# Substitutions in a nanobody against a DUF2845 protein

The starting design is a 124-residue nanobody modelled against a DUF2845 domain-containing protein from Hyphomicrobiales.

Target sequence: MLLAISAAWLGFKALRNLSRKQALTRRREELIGKYGQEVAEEILAGKVWQGMSEPQLLDSWGSPVEVGREVIRNKVKETWKYGQTGKNRFLNRVYLENGIVIGWKN

Starting nanobody: EVQLVESGGGLVRAGGSLRLSCAASLRTFTLGGYYMGWFRQDPGKEREFVAAINWSTGSTSYPDSVKGRFTISKDNARNAVYLQMNNLKPEDTAVYYCAVFRIGGSIDGEDSYWGQGTQVTVSS

The binder's CDR3 runs along a target loop, where I103, G105 and I107 form backbone hydrogen bonds with the target's G83 and Q84. Binder aromatics Y35, F39, F49 and F101 cover parts of this loop and the nearby strands. CDR2 reaches the target's A45, G46, N92 and N106, while the start of CDR1 lies near target R16 and R20.

All structures and effects here are computed rather than measured, with each effect reflecting how a structure prediction model rates the interface. Numbering is sequential along each chain, not by an antibody scheme, and all substitutions are in the binder.

## S56R

S56R in CDR2 is predicted to be beneficial relative to the starting design. Serine hydrogen-bonds to the backbone of target A45 and rests against G46. Arginine lies against both and reaches the backbone of target S60, so its length may be the advantage.

Elsewhere, binder T57 gains contact with target G46, while binder Y35, N54 and I103 lose interactions with target Y82, N92 and W61, respectively. This variant becomes the running best.

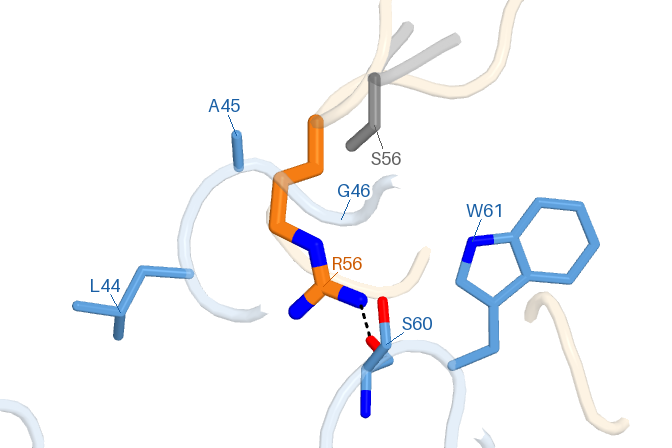
S56R, with the old side chain in gray, the new one in orange, and target L44, A45, G46, S60 and W61 in blue. Throughout, dashed lines are the polar contacts of just the one model drawn; the description keeps to bonds found in a majority of the models.

## Y35G

Y35G in CDR1 scores far below the running best. Tyrosine contacts target G83, L91 and N92 and hydrogen-bonds to N92. Glycine has no side chain to do either job, which probably explains why the model finds no reliable placement for this variant.

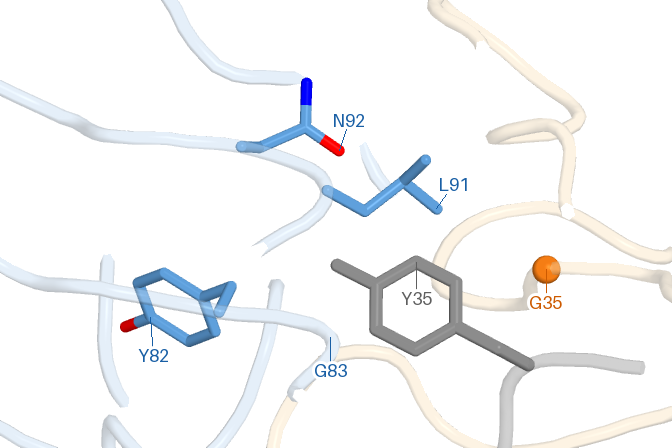
Y35G beside target Y82, G83, L91 and N92.

## G105A

In CDR3, G105A is predicted to be neutral and is not kept. The backbone hydrogen bond to target Q84 survives, suggesting room for a methyl group. Binder I103 regains contact with target W61, while contacts with target G46, T85 and N106 are reduced.

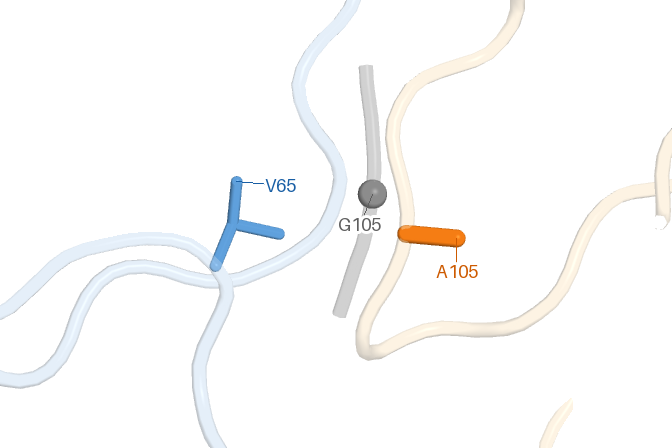
G105A near target V65.

## S106M

S106M is expected to reduce affinity sharply. This CDR3 serine sits against target Q84, and with methionine the binding geometry becomes uncertain. A longer, nonpolar side chain may fit poorly between the residues that pair with the target's backbone.

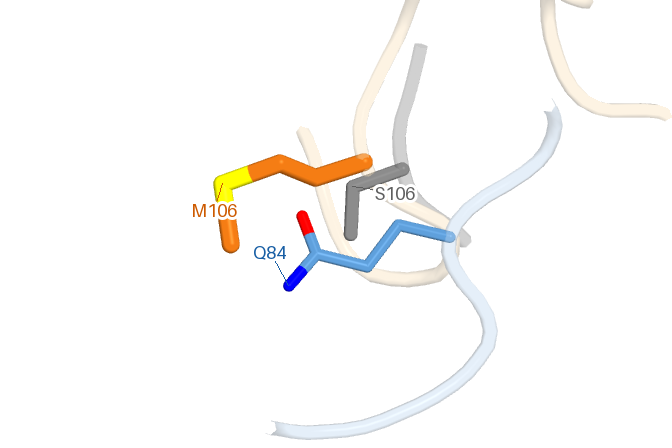
S106M laid onto the earlier design's pose, next to target Q84.

## I107R

I107R is predicted to destabilize the complex greatly. In CDR3, isoleucine shares a backbone hydrogen bond with target Q84 and leans on T85. The arginine variant cannot be placed reliably, perhaps because a long, charged side chain cannot reproduce that compact packing.

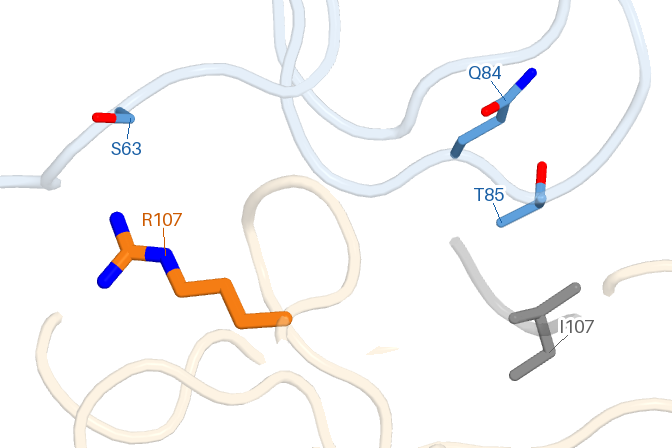
I107R superimposed on the earlier design's pose, with target S63, Q84 and T85.

## F101I

F101I underperforms by a wide margin in silico. The CDR3 phenylalanine spans target G83, T85 and L91, whereas isoleucine yields no convincing complex. Both are hydrophobic, so the ring's reach and flat face probably matter.

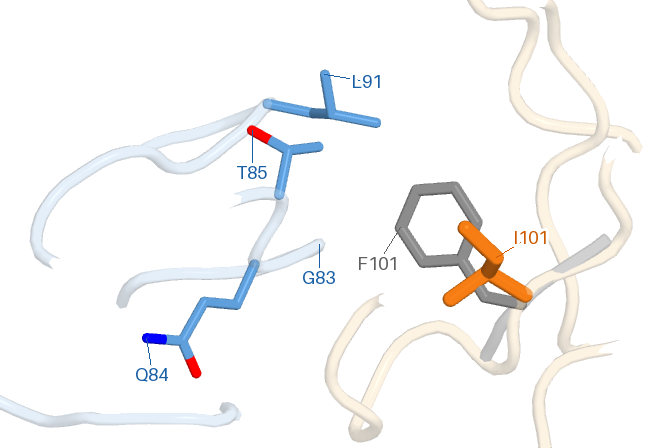
F101I laid onto the earlier design's pose, with target G83, Q84, T85 and L91.

## Y35M

Y35M is predicted to be strongly deleterious, leaving the nanobody's position unresolved. Methionine could in principle offer nonpolar surface to target L91, but it lacks the ring and a hydroxyl for bonding to target N92. Bulk alone appears insufficient.

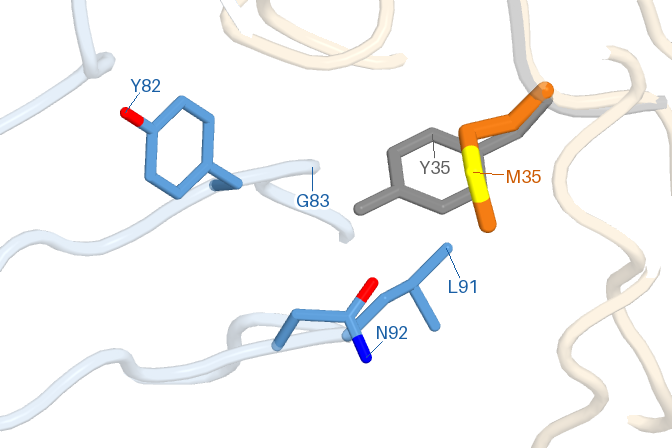
Y35M overlaid on the earlier design's pose, among target Y82, G83, L91 and N92.

## G105Y

With G105Y, the design scores far below the running best and has no dependable binding mode. Glycine and alanine both support the backbone bond to target Q84. A large ring may crowd the target and keep the two backbones apart.

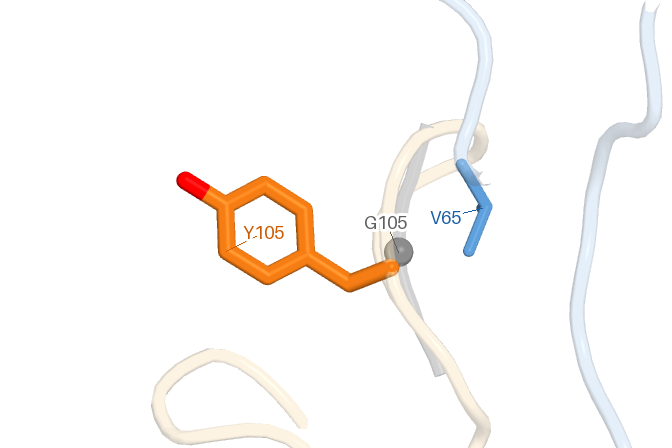
G105Y laid onto the earlier design's pose, near target V65.

## Y35S

A large drop in affinity is expected from Y35S, for which no trustworthy arrangement emerges. Serine keeps a hydroxyl, but is probably too short to bring it to target N92 or to cover target G83 and L91 as tyrosine does.

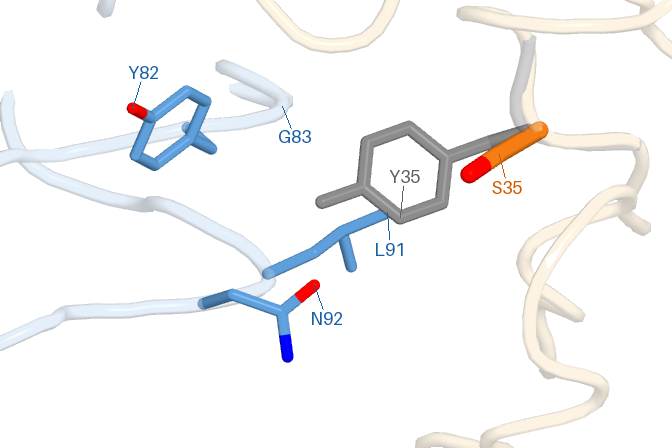
Y35S superimposed on the earlier design's pose, with target Y82, G83, L91 and N92.

## R102L

R102L scores about level with the running best and is not carried forward. Arginine and leucine both only graze target G83. This CDR3 side chain seems to contribute little to the interface, charged or not.

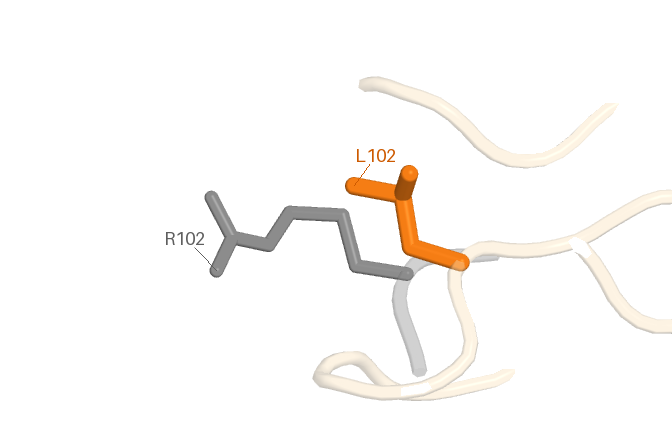
R102L, with no target residue close enough to be drawn.

## Y35V

Y35V greatly underperforms the running best in silico, and its placement is uncertain. Short, branched valine presumably cannot bridge target G83, L91 and N92, and its side chain cannot hydrogen-bond. Like glycine, methionine and serine, it lacks tyrosine's combination of ring and polar tip.

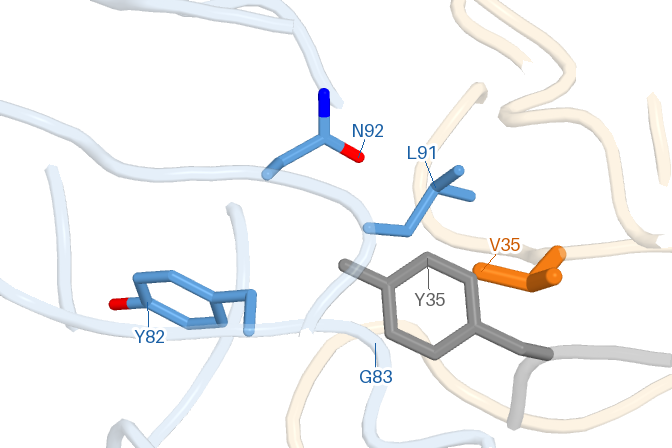
Y35V with target Y82, G83, L91 and N92.

## S61L

S61L in CDR2 is predicted to be highly deleterious. Serine makes only marginal contact with target L91, N92 and N106, yet leucine leaves the model without a credible complex. Crowding is possible, but the contacts do not explain so large an effect.

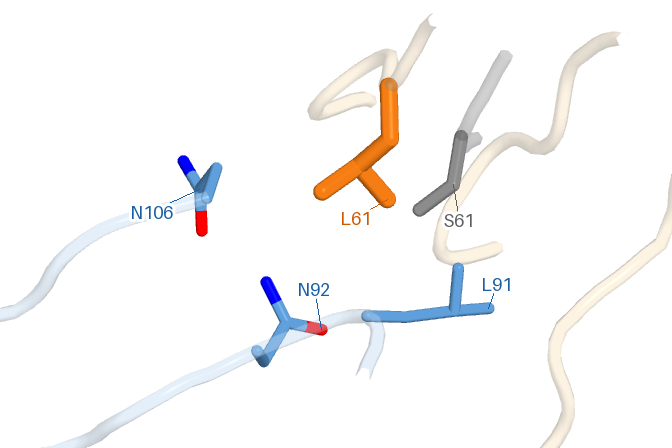
S61L near target L91, N92 and N106.

## I107L

I107L is expected to reduce affinity severely. Isoleucine's contacts with target Q84 and T85 give way to an uncertain pose, although leucine has the same size and similar hydrophobicity. Together with I107R, this suggests a need for isoleucine's particular shape, whose branch near the backbone favors an extended chain.

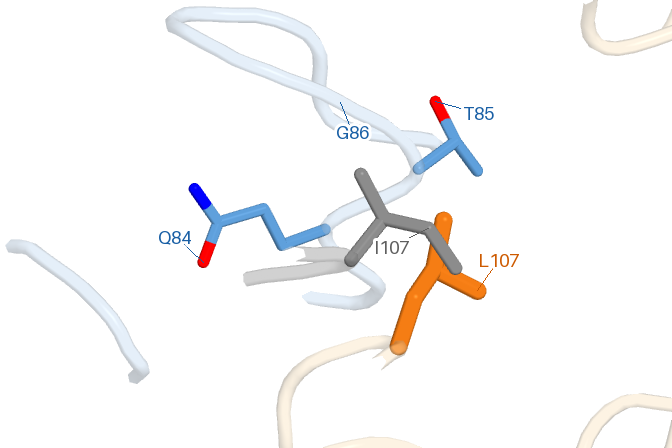
I107L beside target Q84, T85 and G86.

## G104S

G104S in CDR3 is predicted to leave stability about unchanged and is not adopted. Glycine skims target S63, V65 and Y82, and serine adds only a light touch on W61. Binder I103 gains packing against target W61, while binder A52 loses it against target L91.

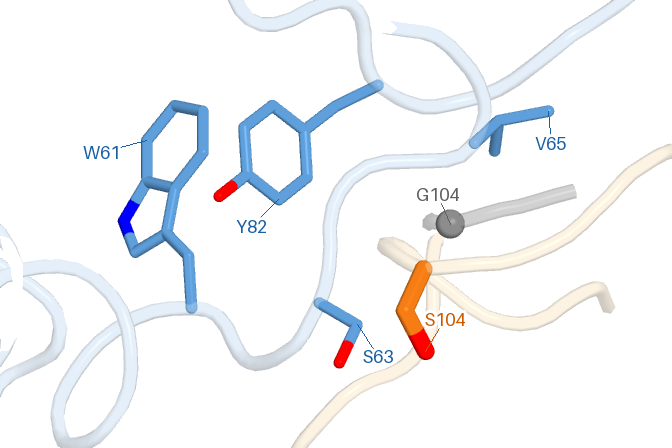
G104S among target W61, S63, V65 and Y82.

## F101Q

Strong destabilization of the complex is predicted for F101Q, which has no well-defined placement. Flexible, polar glutamine is probably a poor replacement for a ring lying over target G83, T85 and L91. As with F101I, the lost aromatic surface is a plausible cause.

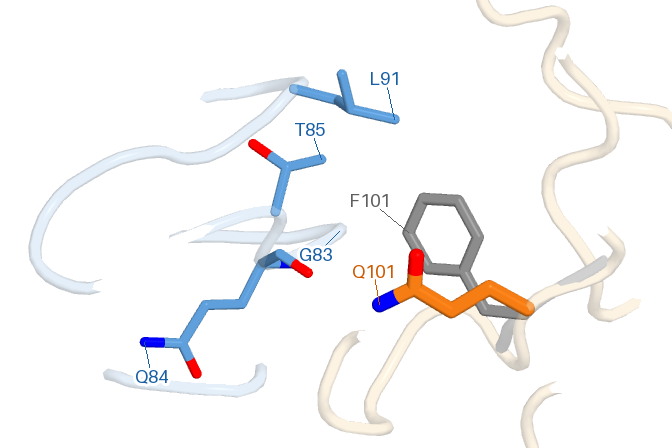
F101Q overlaid on the earlier design's pose, with target G83, Q84, T85 and L91.

## T57S

T57S in CDR2 outperforms the running best in silico. Threonine rests against target G46, while serine only brushes A45 and G46, and binder A52 loses its packing with target L91. These contacts do not explain the gain, though losing the methyl group may let the loop relax. T57S joins S56R in the running best.

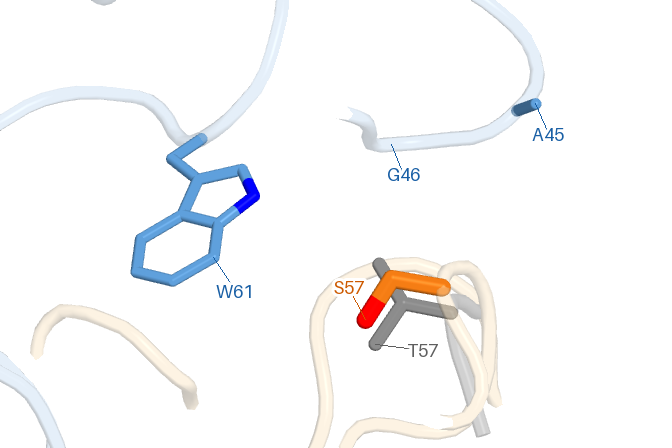
T57S near target A45, G46 and W61.

## N54I

N54I in CDR2 is expected to enhance affinity. Asparagine hardly reaches target W61, whereas isoleucine packs against it, a likely better match for the largely nonpolar indole. Binder R56 also gains a hydrogen bond to the backbone of target I43, and binder S57 pairs its backbone with that of target A45. The substitution is kept.

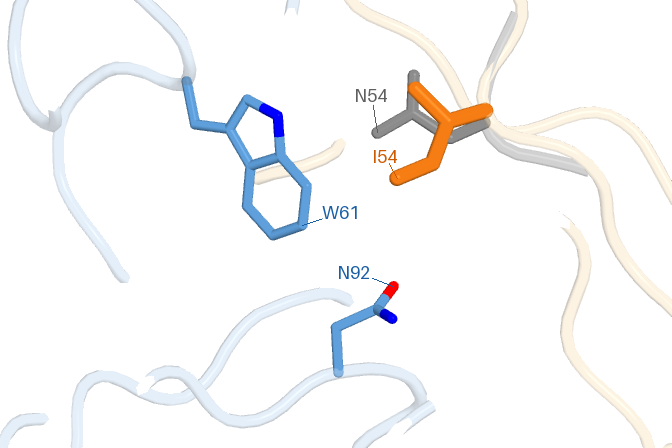
N54I with target W61 and N92.

## The design with N54I, S56R and T57S

The best design overall carries these three CDR2 substitutions. It scores far above the starting design, and its interface is predicted with confidence.

Final nanobody: EVQLVESGGGLVRAGGSLRLSCAASLRTFTLGGYYMGWFRQDPGKEREFVAAIIWRSGSTSYPDSVKGRFTISKDNARNAVYLQMNNLKPEDTAVYYCAVFRIGGSIDGEDSYWGQGTQVTVSS

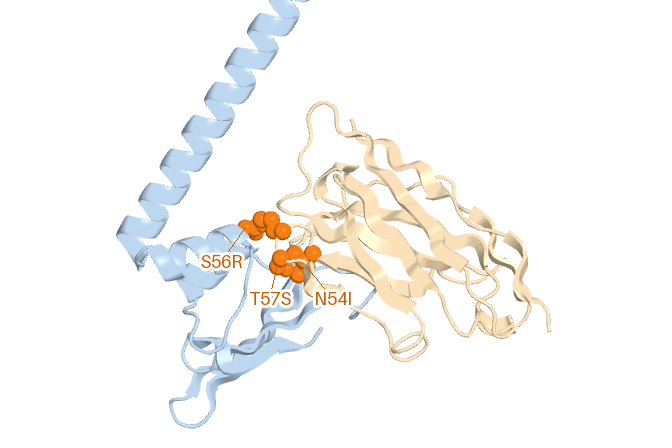
The final complex, with the target in pale blue, the binder in pale orange and the side chains that differ from the start as orange spheres.

## What the predictions favor

The predictions favor an aromatic patch over the target's Y82–T85 stretch, L91 and N92. Binder Y35 supplies a ring and a hydrogen bond, and F101 a broad nonpolar face. Every replacement tried at either position is predicted to be strongly deleterious. Framework F39 and F49 complete the patch but are untested.

In CDR3, they favor preserving the backbone pairing of I103, G105 and I107 with target G83 and Q84. That means glycine or alanine at binder position 105, serine at 106 and isoleucine at 107, where even leucine scores poorly. Positions 102 and 104 each tolerate the one substitution tried.

The predicted gains come from CDR2: a hydrophobic isoleucine at 54 against target W61, a long arginine at 56 that hydrogen-bonds to the backbone of target I43, L44 and S60, and a small serine at 57. The changes to avoid are removing the rings at binder positions 35 and 101, reshaping 107, and placing bulky side chains at 61, 105 or 106.